User: What chemical problem does this site on an AAA domain-containing protein pose for an 81-residue minibinder?

The target: MTIIAVANSKGGVGKSTLCLLIASELAQNGAKVLIIDADQKQQSCLQWVNRCQRAGTLPPSLMVAPANTPQDLKVALTTSNAEIILVDVQGSMNDLLIAAIVSSDITLVPAKANVMEMVETVKLFDWAQNNLKRAPLRLILNRVEGIDTNTTAFQDAVQMIRDHRLPALPTFVRARKVYEQFSKEAGSLAHIGKDPGKSEQVAKARGNIISVITDITKIVSEAA

The starting binder: SNNEEKMDAIMEIIFEKYPTAKDIITKRQDKREKYKVFAGFLEALEDFMIFKIADAGKEEAIKAYKFIKKLLKIHKKLLYS

Predicted complex (target, then binder):
């Protein structure tokens, strides 16, 4: 059983998309996947799975359960028969985040390549380093734009990663319209890609998520 | 040999280093979707090489970038020709 936490930044909109993309790609490949929705305010993962269930588009091996407290999380982790568990949690420094980090094989910390998100990310990594005996945190650059042009924002983010020695995934996730569509609709990327007008966009988006999964698997296997 | 044989050979070169990607990508039933998803995976590897060049060293990262870029160009030509 592999436990992957995703510690999203504080904020209201579209923050659970990466967790859902990873979970749905794995479930579509035949893995038994449980999402633990530990974002008490938004519950975006629960809502997405419910939409898929109503539409009949949920990947067959994908389940979701809420967790509002550290005890809820512990119960879900100890009673599950899933091969892979994703924990979608707010990056606010509280008992639920601590429980998610400590229980995980890896905790992903998504951040855009901008100064404000990078500052908040550094604060989270510093706090975890100073307060937890074990914190398997990895930064993942998300919603990356302008990579094909040598942009100042991307270079500044890379410099902050270097200067603060932040452990990061090698791969990053580009900003793509199809990810935004995914978060609002009912179905996996593969389901969206059944539309012939979206097939190439979806294939690129899926390839990007598969590269993330590949990095996670390598990091987890090397730590074991 | 046909375009599919050539694309399969390109995929095998990459999958030697990325066995998890091999498993996820080759489980697809639709051959054309498999090749499109693989092109997306190569694009993500290319992006990583750009990040690596910006972060640390130039020589090995530049060689890897040029290699991945060439494979992606050939693969796309075979897929869409």
């Amino acid at each position: 059983m592999t436990i992957i936490a995703v510690a999203n930044s504080k904020g209201g909109v579209g923050k659970s998309t990466l967790c859902l993309l990873i979970a749905s790609e794995l479930a579509q490949n035949g893995a038994k996947v449980l999402i633990i929705d530990a974002d008490q305010k938004q519950q975006s993962c629960l809502q997405w799975v419910n939409r898929c269930q109503r539409a009949g588009t949920l990947p067959p091996s994908l389940m979701v359960a809420p967790a509002n407290t550290p005890q809820d999380l512990k119960v879900a982790l100890t009673t599950s028969n899933a091969e892979i568990i994703l924990v979608d949690v707010q990056g606010s420094m509280n008992d639920l985040l601590i429980a998610a980090i400590v229980s995980s094989d890896i905790t992903l910390v998504p951040a855009k390549a901008n100064v404000m998100e990078m500052v908040e990310t550094v604060k989270l990594f510093d706090w975890a380093q100073n307060n937890l005996k074990r914190a398997p945190l990895r930064l993942i650059l998300n919603r990356v734009e302008g990579i094909d042009t040598n942009t100042t924002a991307f270079q500044d983010a890379v410099q902050m990663i270097r200067d603060h020695r932040l452990p990061a995934l090698p791969t990053f996730v580009r900003a793509r319209k199809v990810y935004e569509q995914f978060s609002k609709e009912a179905g996996s990327l593969a389901h969206i890609g059944k539309d012939p007008g979206k097939s190439e966009q979806v294939a690129k988006a899926r390839g990007n998520i598969i590269s993330v999964i590949t990095d996670i698997t390598k990091i987890v296997s090397e730590a074991a | 040999s046909n375009n599919e044989e050539k694309m399969d050979a390109i995929m095998e070169i990459i999958f030697e280093k990325y066995p998890t990607a091999k498993d996820i990508i080759t489980k697809r039933q639709d051959k054309r979707e498999k090749y499109k998803v693989f092109a997306g995976f190569l694009e993500a590897l290319e992006d990583f090489m750009i990040f690596k060049i910006a972060d640390a060293g130039k020589e090995e990262a530049i060689k890897a970038y040029k290699f991945i870029k060439k494979l992606l160009k050939i693969h796309k030509k075979l897929l869409y020709s």

Reply: The site spreads over helices and loops where hydrophobic side chains lie among charged and polar ones. A binder has to cover the greasy surface while leaving polar groups either a partner or access to water. All structures and outcomes here are computed, so experiments might show something different.

User: With the starting binder as the baseline, does D55L in helix 3 weaken or strengthen binding?

Reply: It strengthens predicted binding. Asp55 makes a salt bridge and a backbone hydrogen bond with target Arg162. Leucine trades these for contact with target Val158 and Ile161, while binder Phe51 gains target Leu141 and Pro170. Fuller coverage of this hydrophobic patch probably outweighs the lost charge pair. D55L joins the baseline.

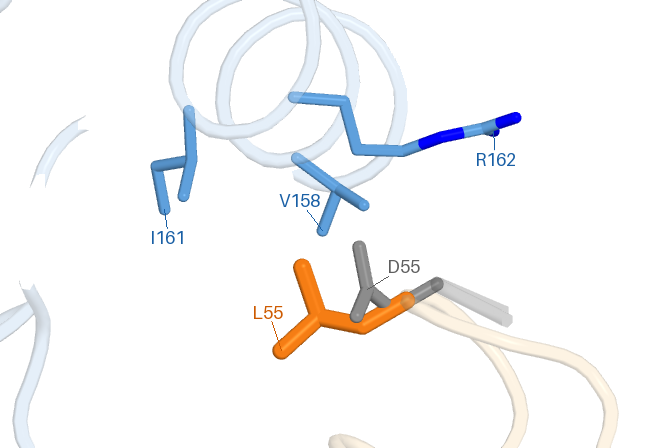
D55L is shown with the old side chain gray, the new one orange, and target Val158, Ile161 and Arg162 blue. In every panel, a dashed line is a polar contact in that particular model; only those that persist from model to model count as bonds in the text.

User: Which way does F51Y, a turn earlier, shift affinity?

Reply: Neither way; predicted affinity is about unchanged. Both rings lie against target Leu141, Phe154, Val158, Ile161, Pro170, Thr171 and Phe172. The pocket seems to accept the added hydroxyl without rewarding it, and Phe51 stays.

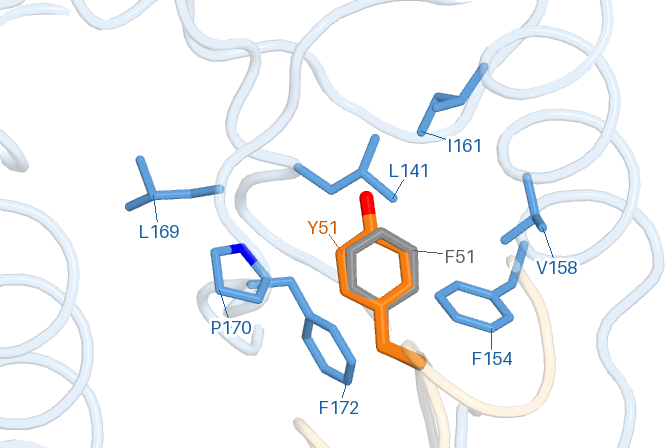
F51Y is shown among target Leu141, Phe154, Val158, Ile161, Pro170 and Phe172.

User: Suppose the mutation is F51N. What happens to binding?

Reply: It is predicted to decrease. Asparagine hydrogen-bonds to the backbone of target Pro170 and still touches Phe172, but loses the rest of the pocket. Together with the tyrosine result, this suggests that a small polar group cannot replace the ring's bulk.

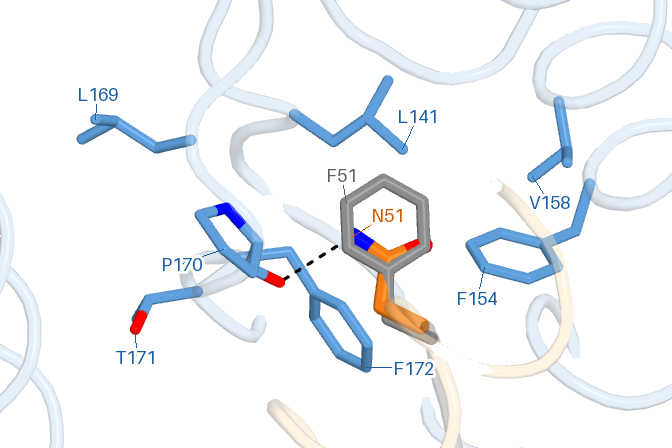
F51N is shown among target Leu141, Phe154, Val158, Pro170 and Phe172.

User: Is binding lower or higher after L55Q?

Reply: Neither; it is modelled as essentially the same. Glutamine keeps target Val158, loses Ile161 and makes a backbone hydrogen bond with Arg162. The polar contact may offset the reduced packing. The baseline keeps Leu55.

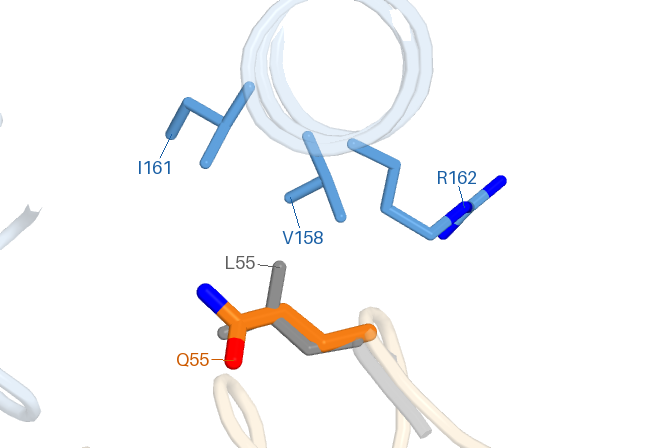
L55Q appears beside target Val158, Ile161 and Arg162.

User: Does G40S, also in helix 3, weaken or strengthen binding?

Reply: It greatly weakens predicted binding. Gly40 skims target Ala203, Lys204, Gly207 and Asn208. Serine adds hydrogen bonds to the backbone of Ala203 and Lys204, yet binder Val37 loses target Arg206 and binder Leu55 loses target Val158. The helices probably approach so closely that even a small side chain disturbs their fit.

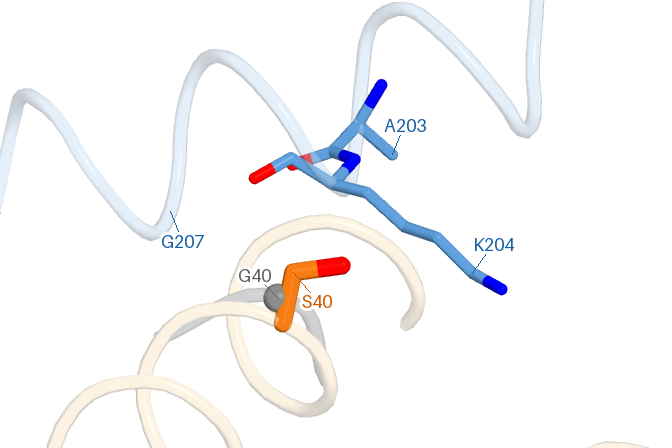
G40S appears opposite target Ala203, Lys204 and Gly207.

User: Predict the direction in which D47M, on the same helix, shifts affinity.

Reply: Downward; affinity is expected to drop. Asp47 rests against target Phe172 and forms a salt bridge with Arg174. Methionine touches both but cannot pair with the arginine's charge, which likely explains the loss.

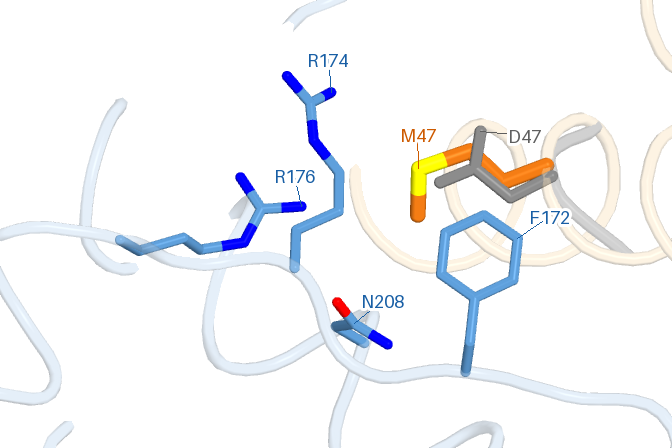
D47M is drawn with target Phe172, Arg174, Arg176 and Asn208.

User: What happens to binding with I24W in helix 2?

Reply: Computed binding decreases. Tryptophan keeps isoleucine's contacts with target Asn29, Ile210 and Ile213 and adds Leu26. However, binder Asp23 and Arg28 lose their hydrogen bonds to target Asn29, and Arg28 ends up near the like charge of target Arg206. The large ring appears to fit at its neighbours' expense.

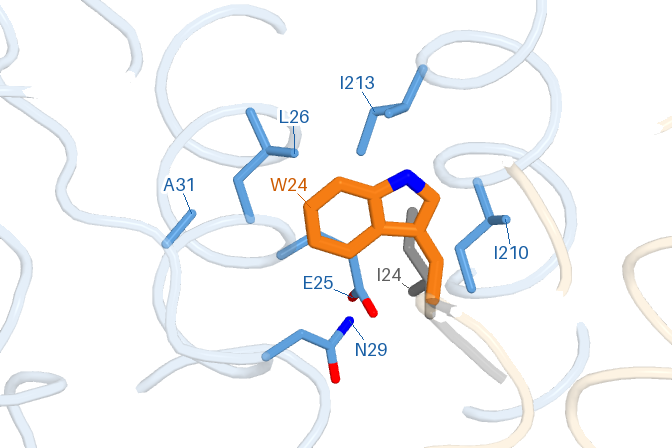
I24W is drawn with target Leu26, Asn29, Ile210 and Ile213.

User: Is binding lower or higher after A21Q in that helix?

Reply: Far lower, by prediction. Ala21 lightly brushes target Ile210 and Thr214. With glutamine, the complex cannot be modelled reliably, so its contacts are unknown. One plausible reading is that a long polar side chain has no room here.

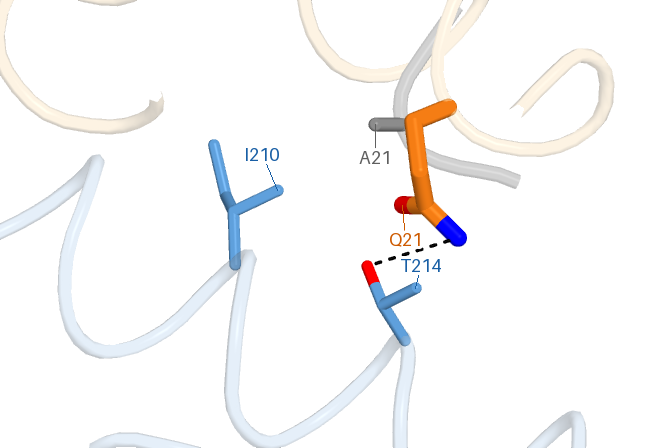
A21Q is shown near target Ile210 and Thr214.

User: Does K27Q, in the loop after helix 2, weaken or strengthen binding?

Reply: Neither; predicted binding is steady. Both side chains only graze target Asn29, so the charge seems to matter little. Binder Asp23 loses its hydrogen bond to that residue without evident cost. Lys27 stays.

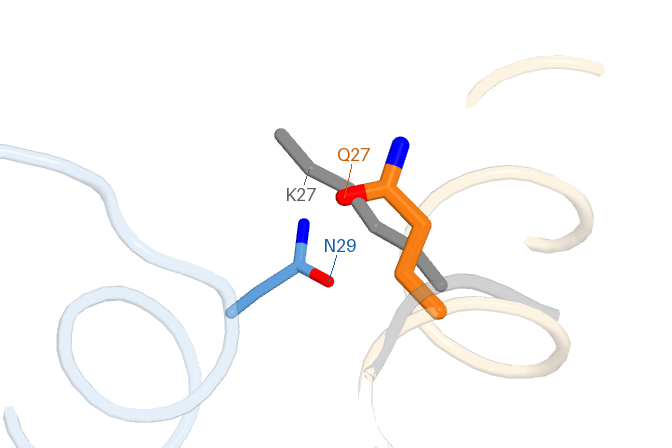
K27Q appears beside target Asn29.

User: Which way does Y80K in helix 4 move affinity?

Reply: Neither way; affinity is expected to hold. Tyr80 has only a glancing contact with target Glu200, and lysine finds no lasting partner. An opposite charge in the vicinity does not guarantee a salt bridge. Tyr80 stays.

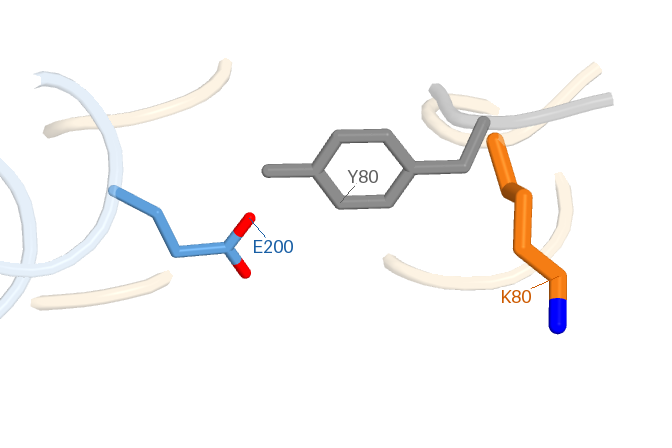
Y80K is drawn with target Glu200.

User: Suppose K36E goes into helix 3. What happens to binding?

Reply: It is predicted to increase. Lys36 hydrogen-bonds to target Ser199, whereas glutamate merely brushes Ser199, Glu200 and Ala203. Binder Thr20 and Phe51 also lose touch with target Thr214 and Thr171, respectively, so the contacts do not explain the gain. Longer-range attraction to target Lys204 and Arg206 is possible, though Glu200 would oppose it. K36E joins D55L in the baseline.

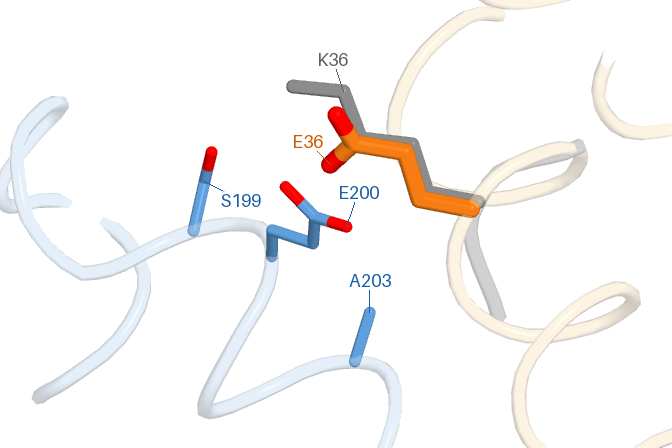
K36E is shown near target Ser199, Glu200 and Ala203.

User: Is binding lower or higher after Y80N?

Reply: Lower, in the prediction. Asparagine gives up tyrosine's faint contact with target Glu200, but so does lysine, without penalty on the earlier baseline. The contacts leave this unexplained, although asparagine's poorer tendency to form a helix could contribute.

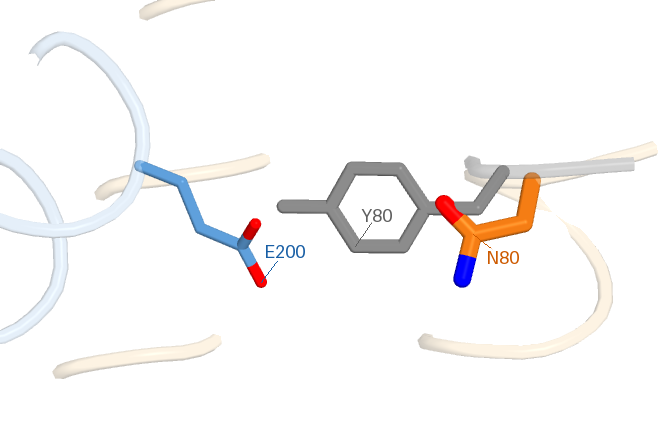
Y80N is drawn with target Glu200.

User: Does V37F in helix 3 weaken or strengthen binding?

Reply: It sharply weakens modelled binding. Val37 sits against target Ala203 and Arg206, and phenylalanine reaches Ile210 as well. Meanwhile, binder Tyr18, Asp23 and Ile24 lose their respective links to target Thr214, Asn29 and Ile213, and binder Arg28 nears the positive target Arg206. The ring probably wedges into a space sized for valine and shifts the binder.

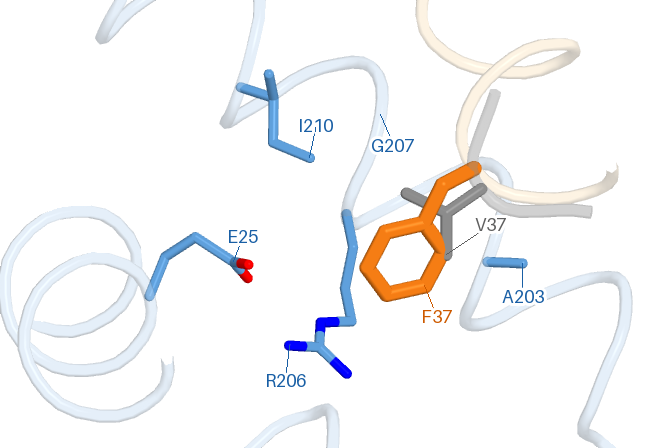
V37F appears among target Ala203, Arg206, Gly207 and Ile210.

User: Predict how G40L shifts affinity.

Reply: Steeply downward, by prediction. Glycine allows a close approach to the target helix around Ala203 and Gly207, while leucine yields no trustworthy bound arrangement. Crowding is the likely cause, as with serine.

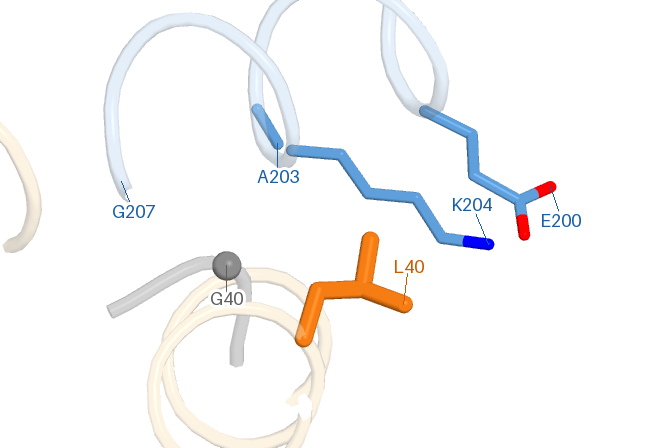
G40L appears opposite target Glu200, Ala203, Lys204 and Gly207.

User: And what happens to binding with G40W?

Reply: Predicted binding decreases greatly. Tryptophan lies against target Glu200, Ala203 and Lys204, but binder Ile25 loses target Ile210, and binder Asp23 and Arg28 lose their hydrogen bonds to target Asn29. Small polar, aliphatic and aromatic replacements all fare badly, which points to a lack of space.

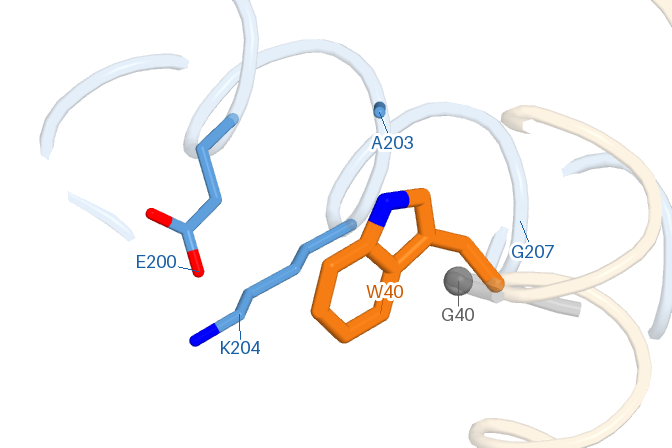
G40W is shown with target Glu200, Ala203, Lys204 and Gly207.

User: Is binding lower or higher after Q29F, in the binder's loop before helix 3?

Reply: It is computed to be lower. Binder Gln29 hydrogen-bonds to target Arg206, whereas phenylalanine leans on Arg206 and Ile210. Binder Asp23 and Lys27 also lose hydrogen bonds to target Asn29. The added hydrophobic contact apparently does not repay the disrupted polar network.

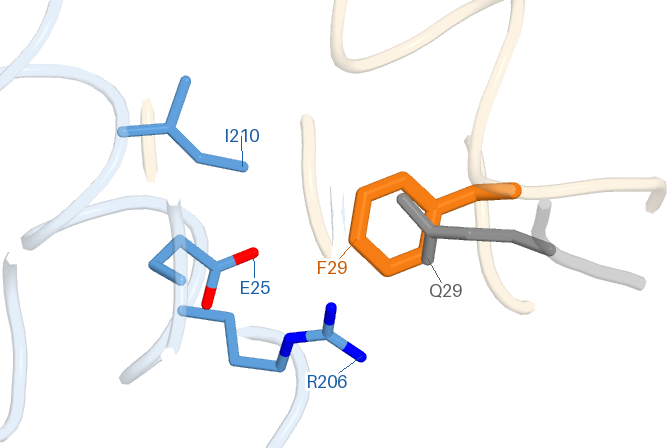
Q29F is drawn with target Glu25, Arg206 and Ile210.

User: Does F48Y in helix 3 weaken or strengthen binding?

Reply: Neither; modelled binding holds steady. Phe48 touches target Pro170 and Asp215, and tyrosine retains only Pro170. A ring against the proline may be what counts, and both supply one. Phe48 stays.

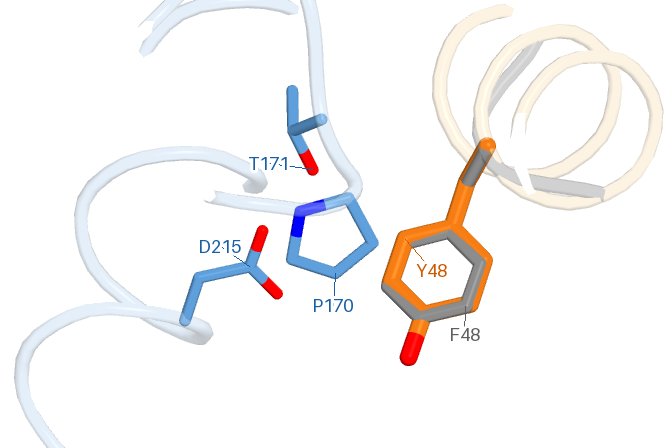
F48Y appears beside target Pro170, Thr171 and Asp215.

User: In which direction does D23Q in helix 2 shift affinity?

Reply: Neither; predicted affinity is about the same. Asp23 hydrogen-bonds to target Asn29, which glutamine hardly reaches. As in the K27Q trial, this bond seems dispensable, so its loss alone is unlikely to explain the declines with other mutations. Asp23 stays.

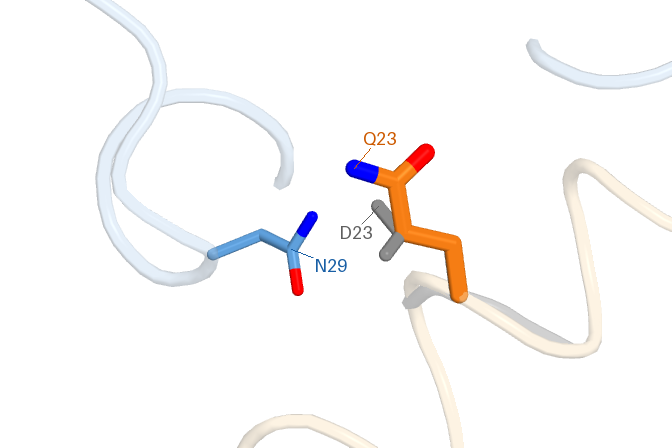
D23Q is shown beside target Asn29.

User: Which design comes out best overall?

Reply: The one carrying D55L and K36E. Its predicted binding is far better than the starting binder's, and its interface is modelled with confidence.

Its sequence: SNNEEKMDAIMEIIFEKYPTAKDIITKRQDKREKYEVFAGFLEALEDFMIFKIALAGKEEAIKAYKFIKKLLKIHKKLLYS

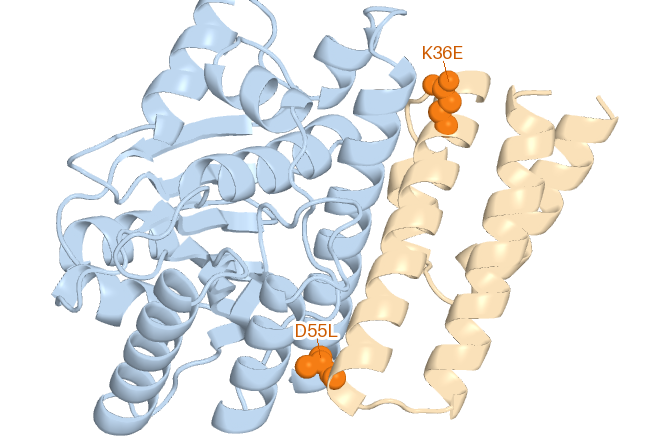
The whole final complex has the target in pale blue, the binder in pale orange, and binder Glu36 and Leu55 as orange spheres.

User: What does this target want from a binder?

Reply: The predictions favor hydrophobic coverage from helix 3, supported by well-placed polar partners. Binder position 51 does best with an aromatic ring, phenylalanine or tyrosine, in the pocket around target Phe154, Ile161 and Phe172. Either ring also serves at binder position 48. At 55, leucine is preferred to aspartate, with glutamine about as good, and at 36 glutamate is preferred to lysine for unclear reasons. Binder Asp47 and Gln29 are worth keeping as partners for target Arg174 and Arg206, since hydrophobic replacements fare worse.

Along the target helix from Ala203 to Thr214, the predictions favor compact binder residues: glycine at 40, alanine at 21, valine at 37 and isoleucine at 24. Binder Ile25 and Phe41 also cover target Ile210, and binder Glu33 pairs with target Arg206, though no trial tests them. At the binder's edges, positions 23 and 27 accept glutamine, while 80 tolerates lysine but does worse with asparagine.

The main things to avoid are a small polar residue at 51, any side chain at 40, and extra bulk at 21, 24 or 37, where a larger residue risks unsettling the rest of the modelled interface.